Student: How does a nanobody grip a mostly helical surface where carboxylates sit among lysines and a few hydrophobic side chains? That is the problem on the bacterial CRISPR protein Csm2.

Target: MKMDKDSSLKLANKLSEDAKKIAQLWEGERGASKNKIRKFFSEFRRIERVYKNGGSTDESFYRILPQLKLIISKVYYDSQRSGNSLPMSIKSFFEKEIKSISVKEDFEEFMLYFEAILGFANLKN

Starting nanobody: DVQLVESGGGVVQPGGSLRLSCVASGYSVSSMSFGWYRQAPGKEREKVAHITLYGLTSYADSAKGRFTISRDESKNTVYLQMNSLRPEDTAAYYCRAFNRSEGGYYWGQGTLVTVSS

Predicted structure:
Amino acid sequence: MKMDKDSSLKLANKLSEDAKKIAQLWEGERGASKNKIRKFFSEFRRIERVYKNGGSTDESFYRILPQLKLIISKVYYDSQRSGNSLPMSIKSFFEKEIKSISVKEDFEEFMLYFEAILGFANLKN
Amino acid sequence: DVQLVESGGGVVQPGGSLRLSCVASGYSVSSMSFGWYRQAPGKEREKVAHITLYGLTSYADSAKGRFTISRDESKNTVYLQMNSLRPEDTAAYYCRAFNRSEGGYYWGQGTLVTVSS
């Protein structure tokens, strides 16, 4: 597949711009804990590692898809600890993003996007 | 509600080209990921091409180098440009969208492509 250089640059810029917007929103949110958000990122990384160890195939993606969906419930049940609940806007972000992941390429793109958000975000503990 | 309407199918000789269109309504194509799938008679539906929310594309081995998926936000349309068509490309072609906001899949009704000598 030949990809136009200008198209590749445009898409990379759009991903970075959207990631920066999300990062700015998170910086303004009370309770946007760096440690909690990085803990969820580590969970996604663990699942990604299993996916890659399975050969990064459609089959390996569908094997890990239930674990990926389970993060939605973990994000919402995180509020059972007093004073440590993530803001609803961030919980909703994770739910919407996980629901958007339908094929392995969506998952691969989300990992780049989430990493970009964390790279831009200056969050507090 | 997302509605998808495919068009552009037809009868073409081997080596020919067709461009399929998938017109979306209800949501912007920039907020959805899309796939083109096909189903030949007696066969299971298979993914041919996919485009992610931020434009990452992927193709089945049988389509690589011949087919191109793209989107046009101004027309709220996703395309499949099919070049160097072969008889084995004969199938019903379906557009599928996944909506980021709702978390649901949507299918078009399909458009028939026949490649025959």
């Amino acid at each position: 597949m030949k990809m136009d250089k200008d198209s590749s640059l445009k898409l990379a810029n759009k991903l970075s711009e959207d990631a920066k917007k999300i990062a700015q929103l998170w910086e303004g949110e009370r309770g946007a804990s760096k440690n909690k958000i990085r803990k969820f990122f580590s969970e996604f990384r663990r699942i990604e590692r299993v996916y890659k160890n399975g050969g990064s195939t459609d089959e390996s993606f569908y094997r890990i898809l239930p674990q990926l969906k389970l993060i939605i419930s973990k994000v919402y049940y995180d509020s059972q600890r007093s004073g440590n609940s993530l803001p609803m806007s961030i919980k909703s972000f994770f739910e919407k993003e996980i629901k958007s992941i339908s094929v392995k390429e969506d998952f691969e793109e989300f990992m780049l996007y989430f990493e970009a958000i964390l790279g831009f975000a200056n969050l507090k503990n | 509600d997302v509605q998808l309407v495919e068009s552009g199918g037809g009868v073409v000789q081997p080596g020919g080209s067709l461009r399929l269109s998938c017109v979306a309504s209800g949501y912007s194509v920039s907020s959805m990921s899309f796939g083109w799938y096909r189903q030949a008679p007696g066969k299971e539906r298979e993914k041919v091409a996919h485009i992610t929310l931020y434009g990452l594309t992927s193709y089945a081995d049988s389509a690589k180098g011949r087919f191109t998926i793209s989107r046009d936000e101004s027309k709220n349309t996703v395309y499949l440009q099919m070049n160097s068509l072969r008889p084995e490309d004969t199938a019903a072609y379906y557009c599928r969208a996944f909506n980021r906001s709702e978390g649901g899949y949507y299918w078009g009704q399909g458009t028939l492509v026949t490649v025959s000598s």

Tutor: Charged groups that lose their water generally need new polar partners. Every structure and outcome here is computed rather than measured. Numbering runs sequentially along each chain, not by an antibody scheme. Mutations are made in the best nanobody so far, the parent.

Student: Is the interaction likely to be reinforced by T52V?

Tutor: No, likely badly undermined. In CDR2, T52 lies against target E105 and E109 and hydrogen-bonds to E109. With valine, no reliable pose emerges. The shapes are similar, so the missing hydroxyl is the probable cause.

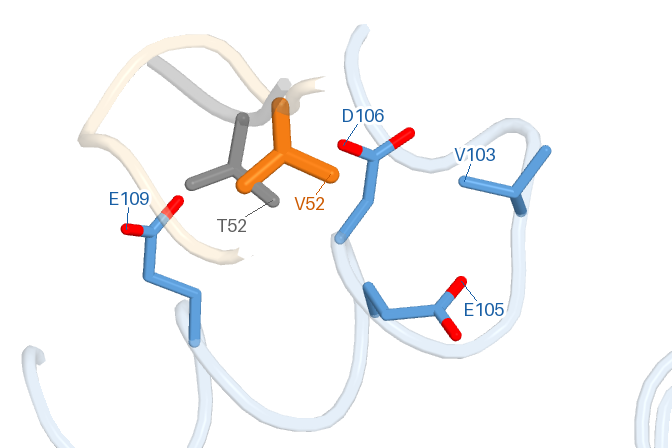
T52V, with the old side chain gray, the new one orange, and target V103, E105, D106 and E109 blue. The close-ups each come from a single predicted structure, whose polar contacts are dashed; some don't hold up in repeat predictions, and the text doesn't count them.

Student: What happens to binding with S58G?

Tutor: It likely rises sharply, making this the parent. CDR2 gives up a hydrogen bond to target E105, which glycine only grazes. However, binder H50 now meets target E105, binder L56 meets target E108, and binder R100 hydrogen-bonds to target S100. Removing the side chain may let its neighbors settle closer.

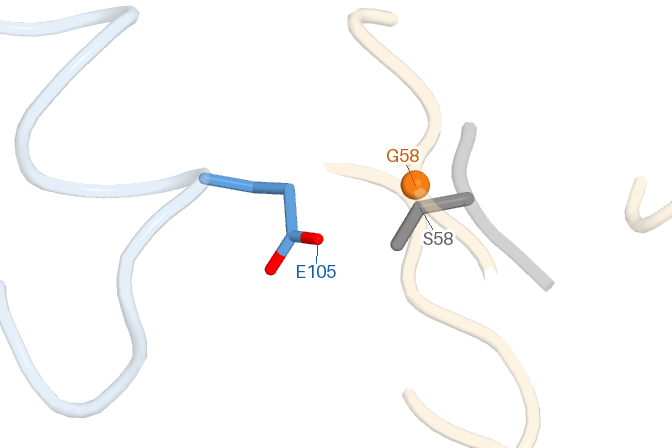
S58G beside target E105.

Student: How does S33H with G58Y fare?

Tutor: Far worse, by prediction. S33 in CDR1 and G58 only skim target D106 and E105, respectively, and the variant has no dependable pose. The rings may crowd the interface, but either could be responsible.

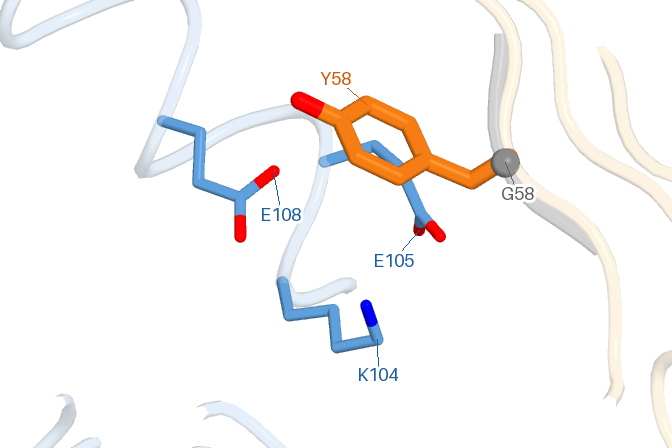
G58Y laid onto the parent's pose, near target K104, E105 and E108.

Student: Is Y54R likely to strengthen the interaction?

Tutor: No, it is likely left as is, so tyrosine stays. Y54 in CDR2 rests on target L11, K14, L15, D18 and E109, hydrogen-bonding to D18. Arginine makes salt bridges to target D18 and E109 and a hydrogen bond to Y113, but leaves L11. The cost of burying charge may offset the gains.

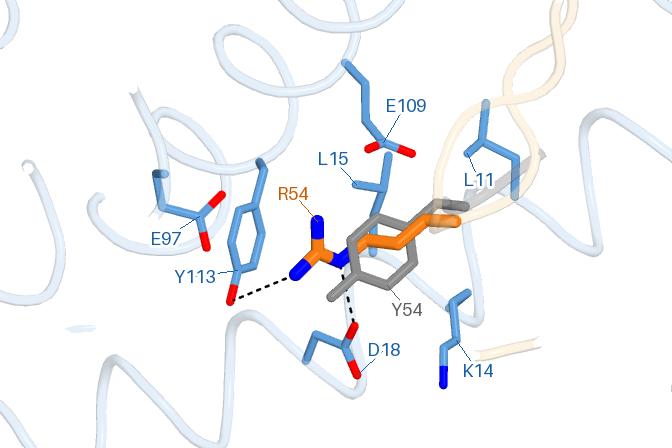
Y54R among target K14, L15, D18, E109 and Y113.

Student: What happens with Y54H, T57V and G58E together?

Tutor: Binding likely drops steeply, with no credible pose. Histidine may not reach target D18 as tyrosine does. Binder positions 57 and 58 both brush target E105, which could repel the new glutamate. These effects cannot be separated.

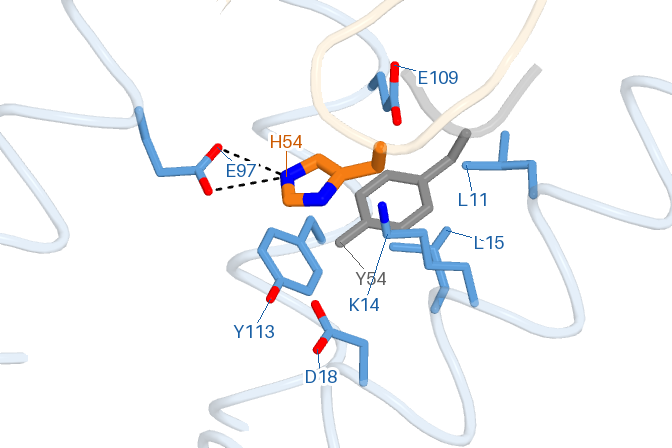
Y54H among target K14, L15, D18 and E109.

Student: How does Y59N compare with the parent?

Tutor: It is predicted to fare about equally and is not kept. Either side chain at this CDR2 position only grazes target E105, so little seems to be at stake.

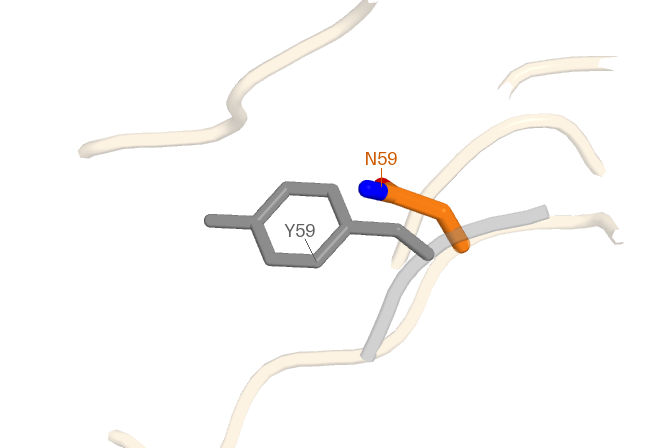
Y59N, with no target residue near enough to draw.

Student: Is F98Q likely to reinforce binding?

Tutor: No, it is likely unchanged, and phenylalanine stays. Both CDR3 side chains lean on target S100. Glutamine adds hydrogen bonds to target S102 and the K99 backbone, but binder R100 and Y105 lose theirs to target S100 and S102. It looks like an even trade.

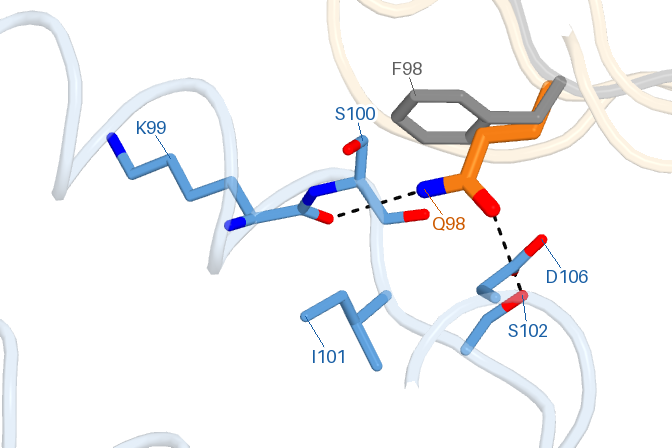
F98Q near target K99, S100 and S102.

Student: What do T52S, T57I and S101E do to binding?

Tutor: It likely goes up, and all three carry forward. S52 trades threonine's hydrogen bond to target E109 for bonds to the side chain and backbone of target D106. I57 reaches target M3, while binder G55 and L56 gain backbone hydrogen bonds to target E109. Position 101 in CDR3 has no lasting contact either way. The CDR2 mutations are plausible contributors, though neither is isolated.

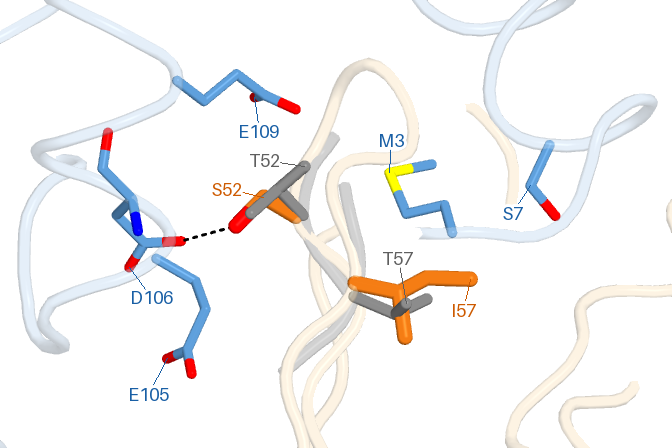
T52S and T57I with target M3, E105, D106 and E109.

Student: How does Y54R fare alongside E102L?

Tutor: Better, by prediction, and this becomes the parent. Like tyrosine here, R54 hydrogen-bonds to target Y113, but it also forms salt bridges with target D18 and E97. Neither residue at CDR3 position 102 holds a contact, though removing a negative charge may suit this acidic patch. Y54R alone is neutral in the earlier parent, so arginine cannot simply take the credit.

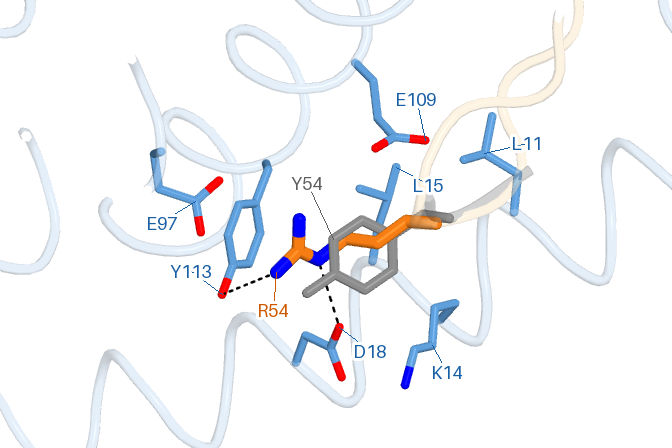
Y54R with target D18, E97, E109 and Y113.

Student: Is the interaction likely to be reinforced by S52G?

Tutor: No, likely undermined. Serine's hydrogen bonds to target D106 and the E105 backbone vanish, and glycine hardly reaches target E109. As with valine, this suggests the hydroxyl matters.

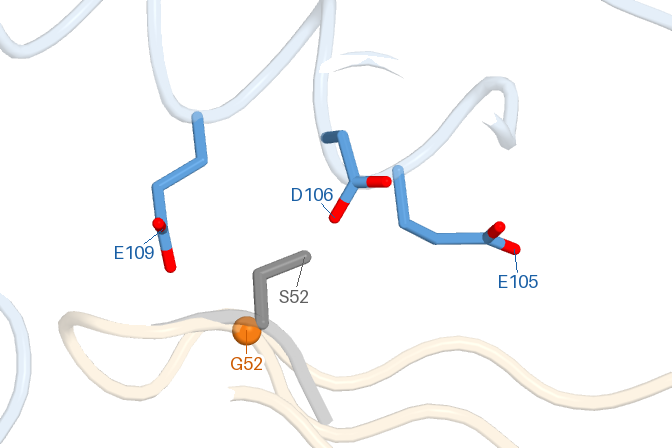
S52G beside target E105, D106 and E109.

Student: What happens with L56F and F98S?

Tutor: Binding likely goes down. F56 keeps leucine's contacts and adds target L112, but S98 no longer rests on target S100, and binder R54 loses its hydrogen bond to target Y113. The new ring may nudge CDR2, or serine may be too small to replace F98.

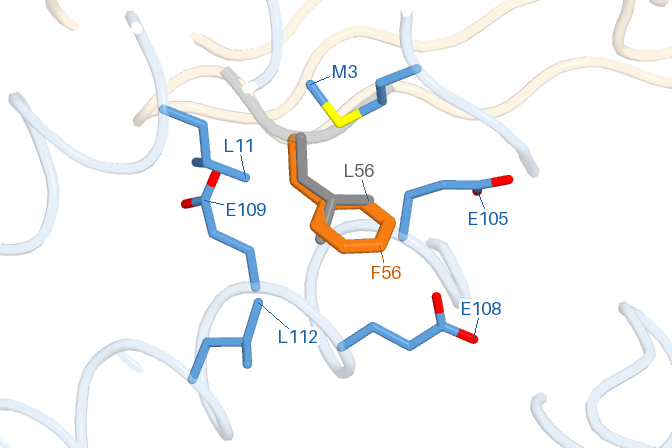
L56F among target L11, E105, E108, E109 and L112.

Student: How does the variant with L53T, L56M and G58P fare?

Tutor: Far worse in the model, and the nanobody shifts. T53 grazes target S100 instead of E109, M56 loses target L11, E105 and E108, and P58 presses on target M1 and E105. Binder H50 loses its bond to target D106, while binder R54 nears the like-charged target K14. Proline may distort CDR2, but it is only one suspect.

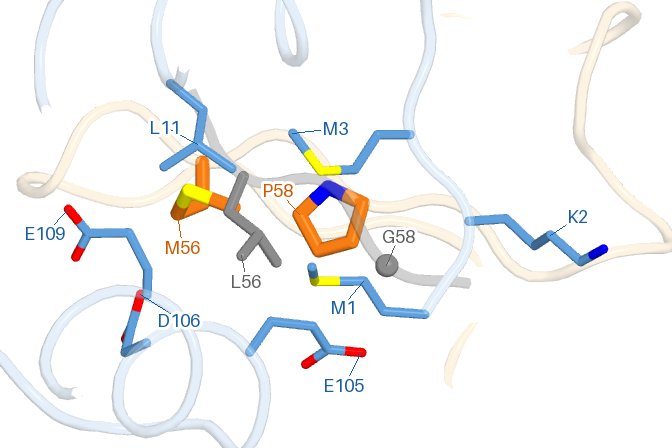
L56M and G58P near target M1, L11, E105 and E109.

Student: Are S33R, R54K and R100Y likely to strengthen binding?

Tutor: No, they likely weaken it greatly, leaving no trustworthy pose. Tyrosine cannot replace binder R100's salt bridge to target E97, lysine offers fewer hydrogen-bonding directions than R54, and R33 may not fit near target D106. Any of these could matter.

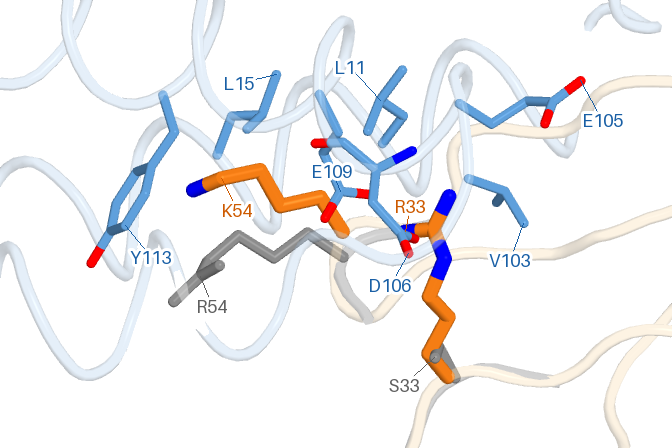
R54K and S33R laid onto the parent's pose, near target L15, D106, E109 and Y113.

Student: What happens with S52T, G55D and R96N?

Tutor: Binding likely falls sharply, and no pose is convincing. Threonine is tolerated at 52 in earlier parents, which casts suspicion on the others. D55 puts a carboxylate where the binder's backbone bonds to target E109, and N96 in CDR3 may be too short for arginine's hydrogen bond to target S102.

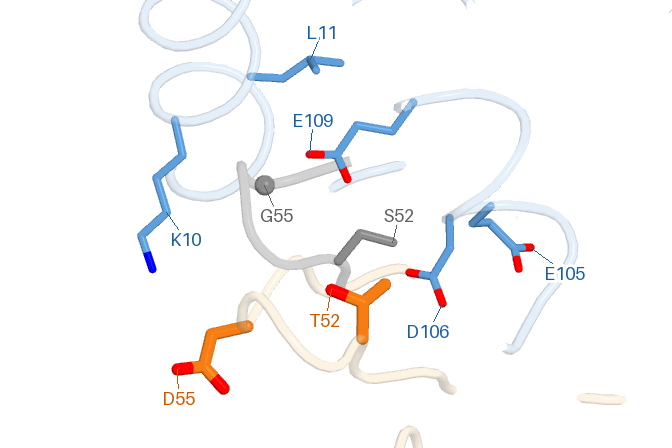
S52T and G55D near target K10, E105, D106 and E109.

Student: How does H50L fare?

Tutor: Far worse, by prediction. H50 in CDR2 sits against target V103 and E105 and hydrogen-bonds to D106. With leucine the pose moves, the side chain meets target M1 instead, and binder S52 loses its bonds to the target backbone. Histidine's polar ring apparently helps position the loop.

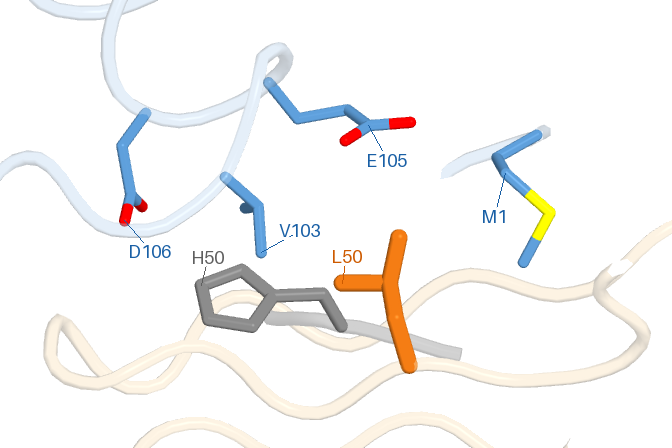
H50L with target M1, V103, E105 and D106.

Student: Is the interaction likely to be reinforced by L53Y with L56R?

Tutor: No, likely severely undermined. L53 only skims target E109, whereas L56 nestles against target L11, E105, E108 and E109. The variant has no reliable pose, so its contacts cannot explain the result, though added bulk may outweigh any charge attraction.

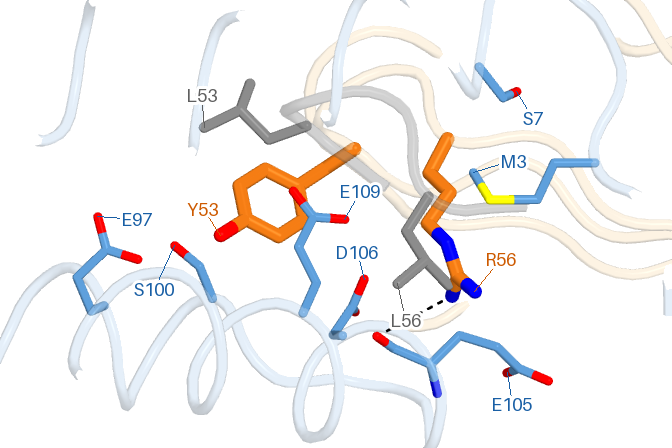
L56R and L53Y near target M3, E97, E105 and E109.

Student: Which design comes out best overall?

Tutor: The one carrying T52S, Y54R, T57I, S58G, S101E and E102L. It is predicted to bind far better than the start, with a confidently modelled interface.

Its sequence: DVQLVESGGGVVQPGGSLRLSCVASGYSVSSMSFGWYRQAPGKEREKVAHISLRGLIGYADSAKGRFTISRDESKNTVYLQMNSLRPEDTAAYYCRAFNRELGGYYWGQGTLVTVSS

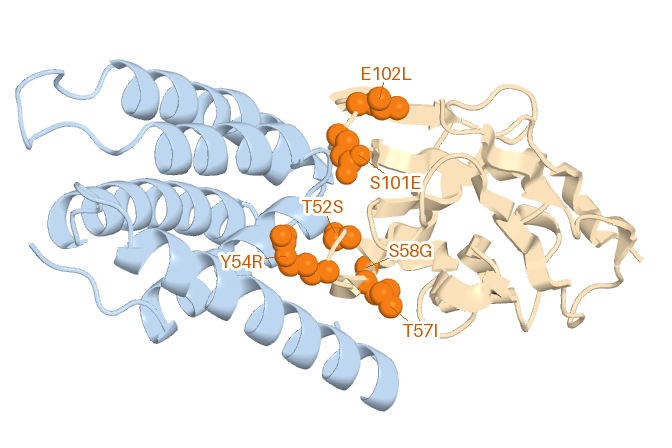
The final complex, with the target pale blue, the binder pale orange and the mutated side chains as orange spheres.

Student: So what does this target want from a binder?

Tutor: The predictions favor a close-fitting CDR2 that offers hydrogen bonds to target D106 and E109. That means histidine at 50, a small hydroxyl side chain at 52 and glycine at 58. Position 54 accepts tyrosine or arginine facing target D18. Glycine at 55, leucine at 56 and isoleucine at 57 are also favored, though only combined mutations support them. Around this core, framework K47 pairs with target D58 and E105, and CDR3's R100 with target E97.

The predictions disfavor stripping the polar groups from 50 or 52 and, less certainly, putting bulky, rigid or acidic residues at 58 or an acid at 55. Extra positive charge is no guarantee of better predicted binding, even among so many carboxylates.